Biochemist: The target is Rhombotin-2: MSPLSMALEREPVDEVLQIPPSLLTCGGCQQNIGDRYFLKAIDQYWHEDCLSCDLCGCRLGEVGRRLYYKLGRKLCRRDYLRLFGQDGLCASCDKRIRAYEMTMRVKDKVYHLECFKCAACQKHFCVGDRYLLINSDIVCEQDIYEWTKINGII

The starting minibinder is: QPLNEMGPGSVVFFNFPEEQRQRLRELMREQRAAADAGDYDRLARLIAEFERAFARAVAEWQRRRRQ

Structure prediction before any mutation:
Amino acid sequence: MSPLSMALEREPVDEVLQIPPSLLTCGGCQQNIGDRYFLKAIDQYWHEDCLSCDLCGCRLGEVGRRLYYKLGRKLCRRDYLRLFGQDGLCASCDKRIRAYEMTMRVKDKVYHLECFKCAACQKHFCVGDRYLLINSDIVCEQDIYEWTKINGII
Amino acid sequence: QPLNEMGPGSVVFFNFPEEQRQRLRELMREQRAAADAGDYDRLARLIAEFERAFARAVAEWQRRRRQ
Repeated sequence: MSPLSMALEREPVDEVLQIPPSLLTCGGCQQNIGDRYFLKAIDQYWHEDCLSCDLCGCRLGEVGRRLYYKLGRKLCRRDYLRLFGQDGLCASCDKRIRAYEMTMRVKDKVYHLECFKCAACQKHFCVGDRYLLINSDIVCEQDIYEWTKINGII
Repeated sequence: QPLNEMGPGSVVFFNFPEEQRQRLRELMREQRAAADAGDYDRLARLIAEFERAFARAVAEWQRRRRQ
């Protein structure tokens, strides 16, 4: 079943003055909402600052954000995808990459962080190191010439 | 659709001291175990813990480079 996804709408108080004050209670802090504006989500009302992602705490009521709700959790898009997103496929080892795992993406290919290493010398890369992508193989700057010669590319 | 990427600087992990890398790897193993068990509450907590530990490691790495 697809997750519940909704764009959040900001509601002016004048439009909700027909709701008894005892029913306008924040789902986050459990206090009455006296602000000029509030949010409606998951059959509850919320202060603008109280509707937050259960994983990272970011505000879900900001313009352009969407609420994702699954298994009792309210989540931002990023954290929803980390918990429930589809697996990827590592271009190096051909095994699944779980949605929450750290990855390295180069062009259209994705790698486990530990699989992102030089195909020739097996060394990982530090920030600033240069490399070349040849098909699915990553080859560090120092090994490019010899590797391409051995593999019949030049 | 993006996977859990920490931007173009994900390789910064390999710049961290070995102790920090070992701790982060243990969290990765625990995340895998929680996911395999379908324990999404534990997985969510481990993901949050990993992010905090990673952010601290990045900040430490950045501070050392300025010295």

Structural biologist: All the structures and binding outcomes here are computed predictions, not measurements.

Biochemist: Round 1 is L3M+E51F. Binder loop residue L3 has no steady partner, while E51 in helix 3 forms salt bridges with target R78 and R82, near D79. Would these mutations disrupt binding?

Structural biologist: Yes, predicted binding is severely disrupted, so the start remains our working design. The variant cannot be placed reliably. Losing the acid that pairs with both arginines is a plausible cause, though L3M may contribute.

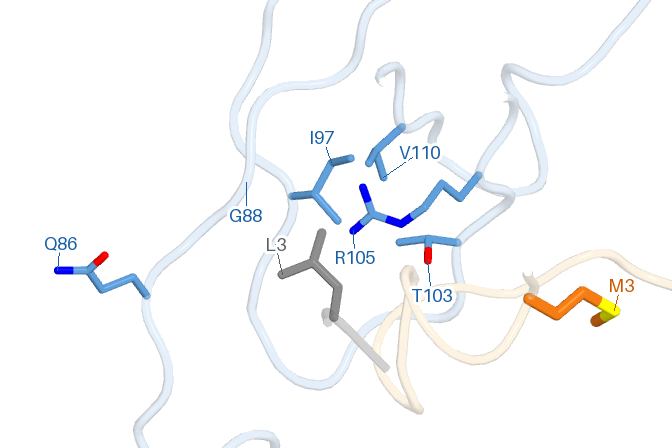
L3M is overlaid on the earlier pose, with the old side chain gray, the new one orange, and target residues including I97, T103 and R105 blue. Dashes in these pictures mark polar contacts in a single prediction; the text counts only contacts that most of the models share.

Biochemist: Round 2, I47F+E51T, replaces that acid again, along with helix 3 residue I47, which rests against target Y100. Would this be a step backward?

Structural biologist: Yes, modelled binding worsens greatly, and no dependable pose emerges. Threonine cannot form the salt bridges, and phenylalanine may crowd the space beside target Y100.

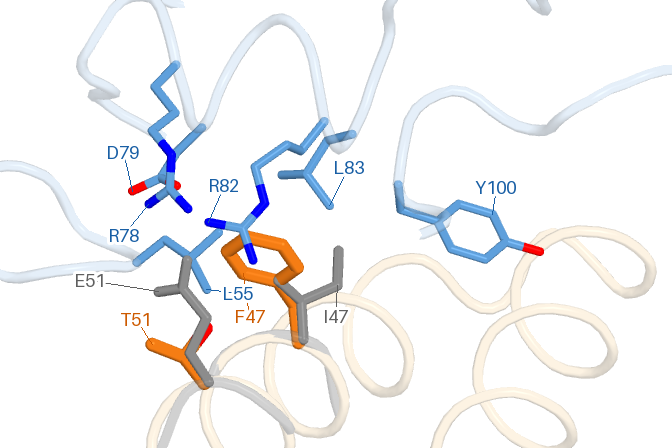
I47F+E51T is overlaid on the earlier pose beside target R78, R82 and Y100.

Biochemist: Round 3 is F14M+N15G, in helix 1. Binder F14 lies against target L113 and H124; binder N15 touches target C126 and V127 and hydrogen bonds to the latter's backbone. Is binding more or less avid?

Structural biologist: Far less avid, the prediction suggests. Methionine retains only target H124, glycine has no steady contact, and binder V12 loses target V127. Removing both ring and amide probably loosens this helix's hold.

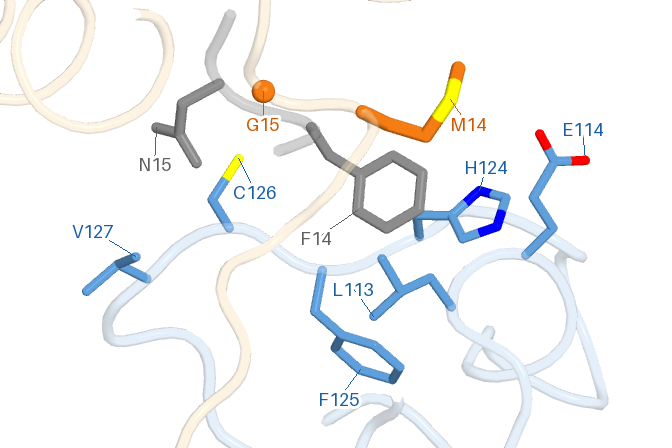
F14M+N15G is shown with target L113, H124, C126 and V127.

Biochemist: Round 4 is R32G+E51K. Binder R32, in helix 2, pairs with target E101 and lies against the like-charged R98; binder E51 bridges target R78 and R82. Would binding be disrupted?

Structural biologist: Yes, it is predicted to weaken. Glycine only grazes target Y100, and lysine finds no steady partner, presumably repelled by the arginines. Other contacts shift toward target M102 and R73 and away from L71, L83 and F84.

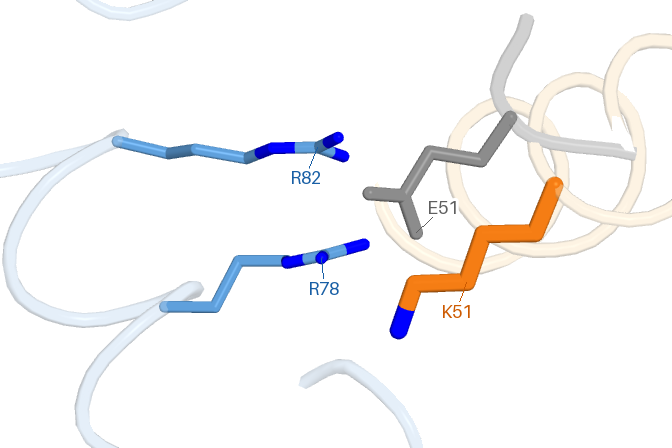
E51K is shown with target R78 and R82.

Biochemist: Round 5 is N15D+A48R. Binder N15 holds target C126 and V127, while A48 in helix 3 just brushes target L55. Is this a step backward?

Structural biologist: Yes, a large one in the prediction. Aspartate keeps target C126 and the backbone hydrogen bond but stops packing against V127, and arginine still only brushes L55. Binder S10 also loses its hydrogen bond to target T103. A charge at position 15 may be costly to shield from water, though the pair leaves that unsettled.

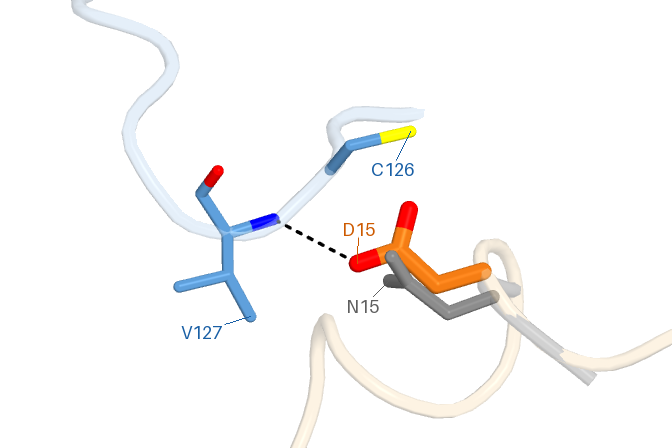
N15D is shown with target C126 and V127.

Biochemist: Round 6 is E5A+F13K. E5, in the binder's strand, has no steady contact, and F13 in helix 1 leans on target L113. Does the variant bind more or less avidly?

Structural biologist: Much less avidly, as modelled, with no trustworthy pose to inspect. Lysine is probably a poor substitute for a nonpolar ring against leucine.

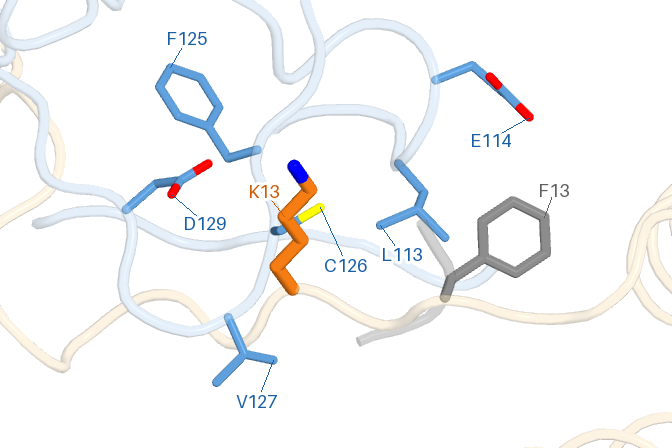
F13K is overlaid on the earlier pose near target L113, E114 and F125.

Biochemist: Round 7 is L43V+I47Y, in helix 3. Both original residues touch target Y100, and binder L43 also reaches target L83. Would this disrupt binding?

Structural biologist: Yes, computed binding drops sharply, and the pose is uncertain. Valine may fall short of its partners, while tyrosine, like phenylalanine earlier, may be too bulky at 47.

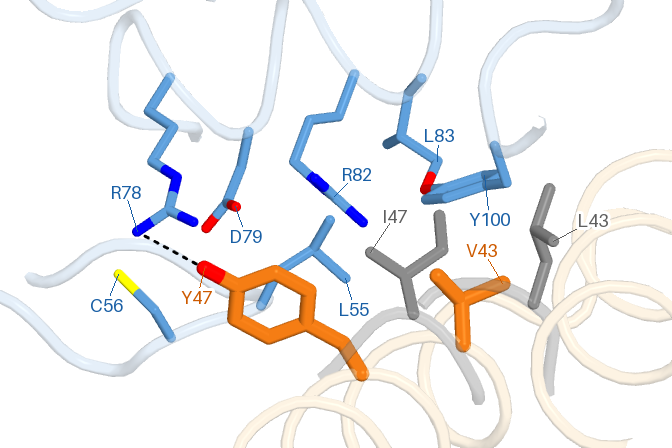
L43V+I47Y is shown with target R82, L83 and Y100.

Biochemist: Round 8 is F14W+A48R, still on the starting design, where binder F14 meets target L113 and H124 and binder A48 grazes target L55. Would this set the binder back?

Structural biologist: No, it is a predicted step forward and becomes the working design. Tryptophan keeps both partners and adds target E114. Arginine hydrogen bonds to the backbone of target L55, which binder A44 now touches too. The broader ring plausibly covers its patch better. A48R also appears in round 5, so its company seems to matter, but neither mutation is tested alone.

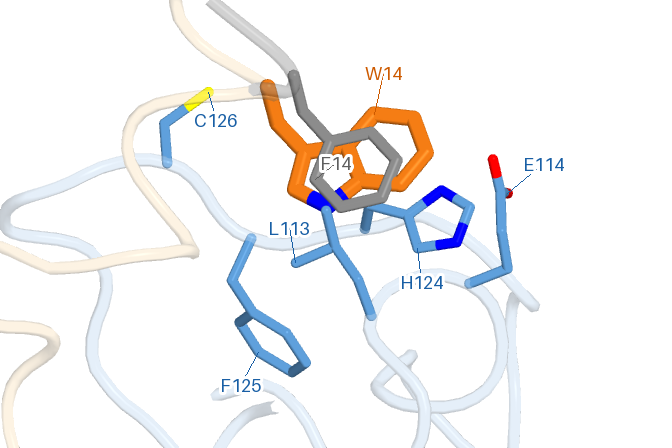
F14W is shown with target L113, E114 and H124.

Biochemist: Round 9 is N15A+Y40D. Binder N15 engages target C126 and V127, and Y40 in helix 3 lies against target L71 and F84. Is binding more or less avid afterward?

Structural biologist: Far less avid than the working design, by prediction. Alanine makes no steady contact, and aspartate only skims target L71, R73 and F84. The salt bridge from binder D36 to target R98 also disappears. Stripping contacts from separate patches likely explains the drop.

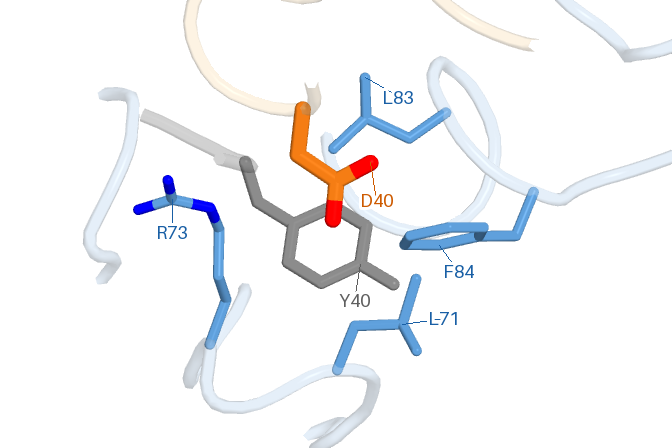
Y40D is shown with target L71, R73, L83 and F84.

Biochemist: Round 10 is P2V+F13P. Binder loop residue P2 grazes target L132, and binder F13 rests on target L113. Would binding suffer?

Structural biologist: Yes, it is expected to weaken. Both new residues keep those contacts, but binder L3, M6 and S10 lose contacts with target I144, D129 and T103, respectively. Proline lacks a backbone amide hydrogen and may distort helix 1, shifting the preceding segment.

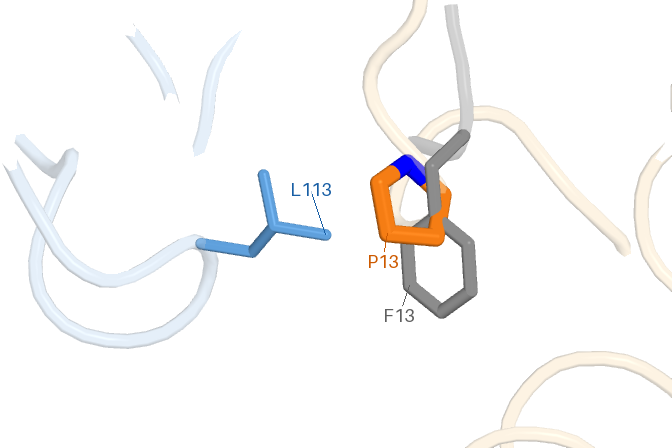
F13P is shown with target L113.

Biochemist: Round 11 is N15H+F54L. Binder N15 sits against target C126 and V127, and F54 in helix 3 against target M102. Would this be a step backward?

Structural biologist: Yes, predicted binding worsens greatly. Leucine loses target M102, perhaps for lack of reach. Histidine keeps target C126 and the backbone hydrogen bond but not the packing against V127. Glycine, aspartate and alanine lose that packing too, suggesting that asparagine fits especially well, although each comes with a second mutation.

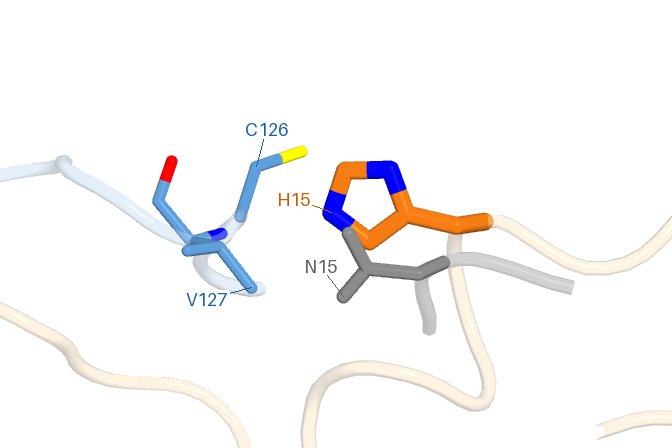
N15H is shown with target C126 and V127.

Biochemist: Round 12 is R32H+I47L. In the working design, binder R32 presses against the like-charged target R98, and binder I47 touches target R82 and Y100. More avid binding, or less?

Structural biologist: More avid, the prediction suggests, so both mutations join the working design. Histidine contacts target R98, Y100 and E101 and hydrogen bonds to Y100, while leucine keeps isoleucine's partners. Reduced repulsion and the new bond could explain the gain, though leucine may also fit better.

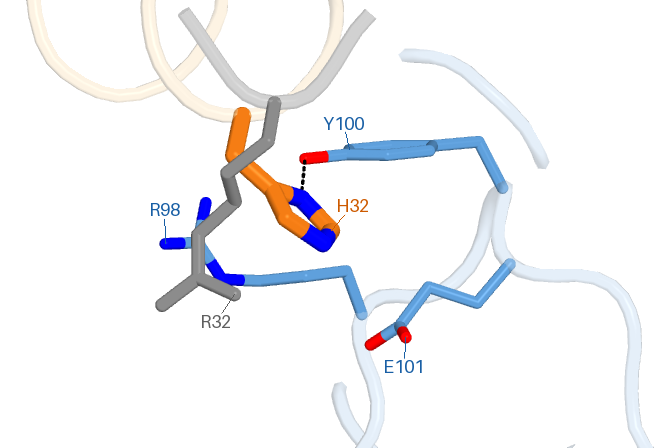
R32H is shown with target R98, Y100 and E101.

Biochemist: Round 13 is R25F+M28A, in helix 2. Binder R25 forms a salt bridge with target E114, and binder M28 has no steady partner. Would this disrupt binding?

Structural biologist: No, modelled binding looks undisturbed, and the working design stays as it is. Phenylalanine lies against target E114, alanine remains unengaged, and the backbones of binder Q31 and H32 gain hydrogen bonds to target Y100. Either the salt bridge matters little or these contacts may offset its loss.

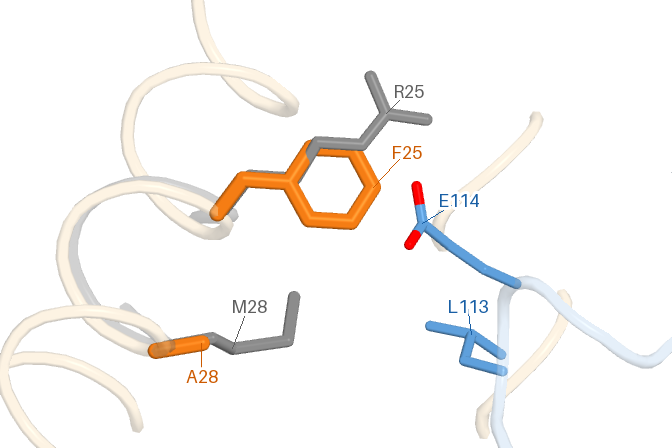
R25F+M28A is shown with target L113 and E114.

Biochemist: Round 14 is Q1R+N4H. Q1, at the binder's tip, brushes target L132. N4, in its strand, rests on target Y131 and pairs with it backbone to backbone. Is this a step backward?

Structural biologist: No, the prediction is more like standing still, and neither mutation is kept. Arginine settles against target L132 and hydrogen bonds to the L133 backbone, without evident benefit. Histidine preserves the contacts with target Y131, probably because backbone pairing depends little on this side chain.

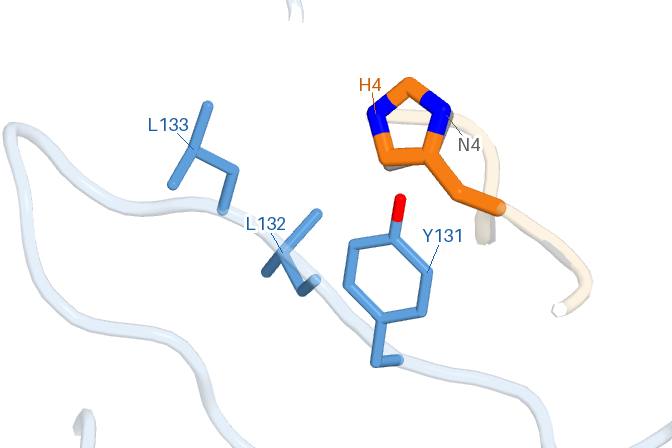
N4H is shown with target Y131, L132 and L133.

Biochemist: Round 15 is P2R+D36S. Binder P2 skims target L132, and D36 in helix 2 pairs with target R98. Does the binder hold on more or less avidly?

Structural biologist: Less avidly, as computed. The new arginine still only skims target L132, and serine scarcely reaches R98. The missing salt bridge is the likelier cause.

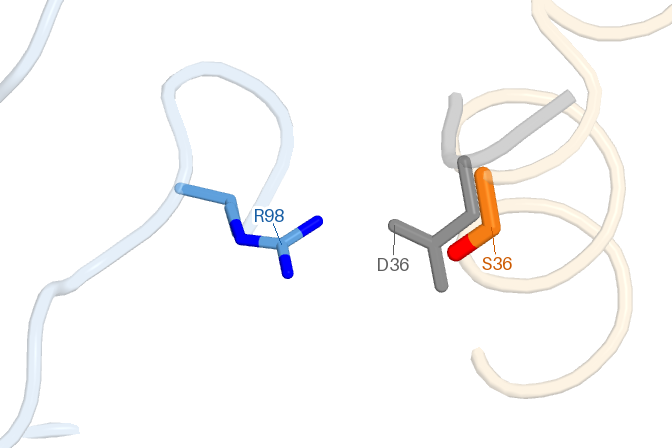
D36S is shown with target R98.

Biochemist: Round 16 is P2V+L3F. Binder P2 lightly touches target L132, and its loop neighbor L3 now lies against target R130, E141 and I144. Would these mutations disrupt binding?

Structural biologist: No, predicted binding is about the same, so the working design stands. Valine's contact remains marginal. Phenylalanine keeps target R130 and E141 and trades I144 for Y131 and L132, apparently an even exchange.

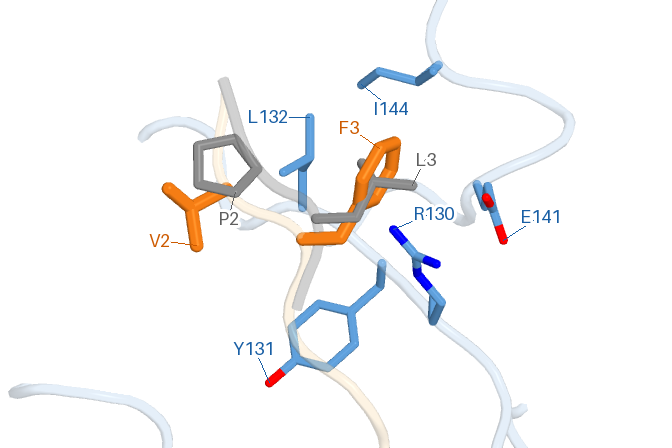
P2V+L3F is shown with target R130, Y131, L132, E141 and I144.

Biochemist: Round 17 is D41T+F54K, in helix 3. Binder D41 forms a salt bridge with target R73, and binder F54 rests on target M102. Would this be a step backward?

Structural biologist: Yes, modelled binding worsens. Threonine only grazes target L55 and R73, and binder E51 loses its bridge to target R78. Lysine still touches target M102, but probably suits that nonpolar side chain less well, compounding the lost charge pairs.

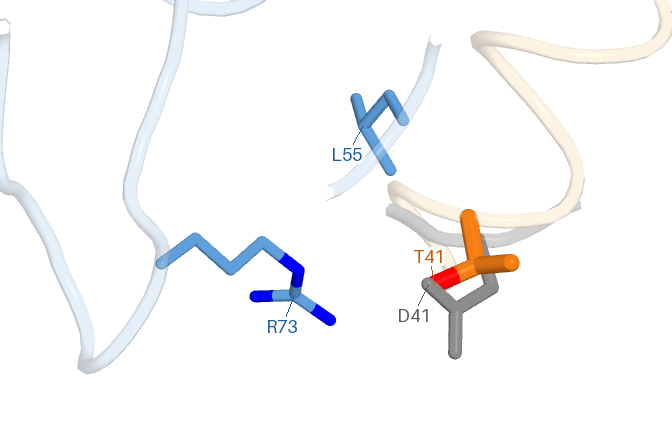
D41T is shown with target L55 and R73.

Biochemist: Which design comes out best overall?

Structural biologist: The working design from round 12, carrying F14W+R32H+I47L+A48R. It has a confidently modelled interface and is predicted to bind far better than the start.

Its sequence is: QPLNEMGPGSVVFWNFPEEQRQRLRELMREQHAAADAGDYDRLARLLREFERAFARAVAEWQRRRRQ

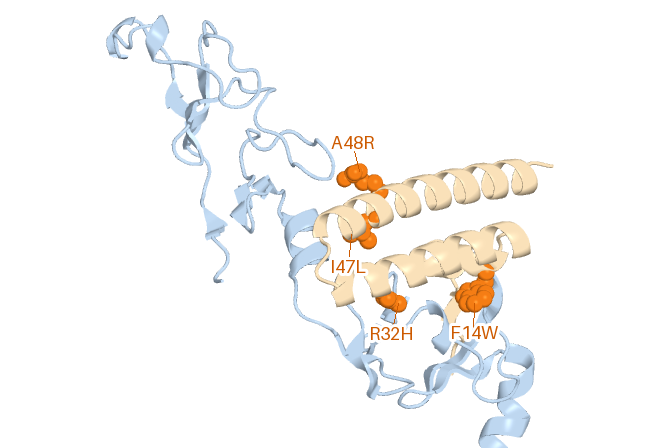
The whole final complex shows the target in pale blue and the binder in pale orange, with side chains that differ from the start as orange spheres.

Biochemist: So what does this target want from a binder?

Structural biologist: The predictions favor nonpolar contacts supported by acids facing the target's arginines, though paired mutations make each position's preference an inference. The binder's strand pairs with the target backbone through positions 4 and 6. In helix 1, the favored set is nonpolar V11, V12 and F13, a broad aromatic at 14 against target L113, E114 and H124, and asparagine at 15 for both packing and hydrogen bonding with target V127.

Around target Y100, they favor binder histidine at 32 and leucines at 43 and 47. Binder aromatics at 40, against target L71 and F84, and at 50 and 54, against target M102, extend the surface, and binder R48 adds contact with target L55. Acids at binder 36, 41 and 51 complement target R98, R73 and the R78/R82 pair, respectively.

Predicted binding falls in variants that remove those acids, replace N15, put aromatics at 47, or give up the aromatic rings at 13, 14, 40 or 54. The binder's first four positions, along with 25 and 28, accept some changes, but new contacts there bring no clear predicted gain.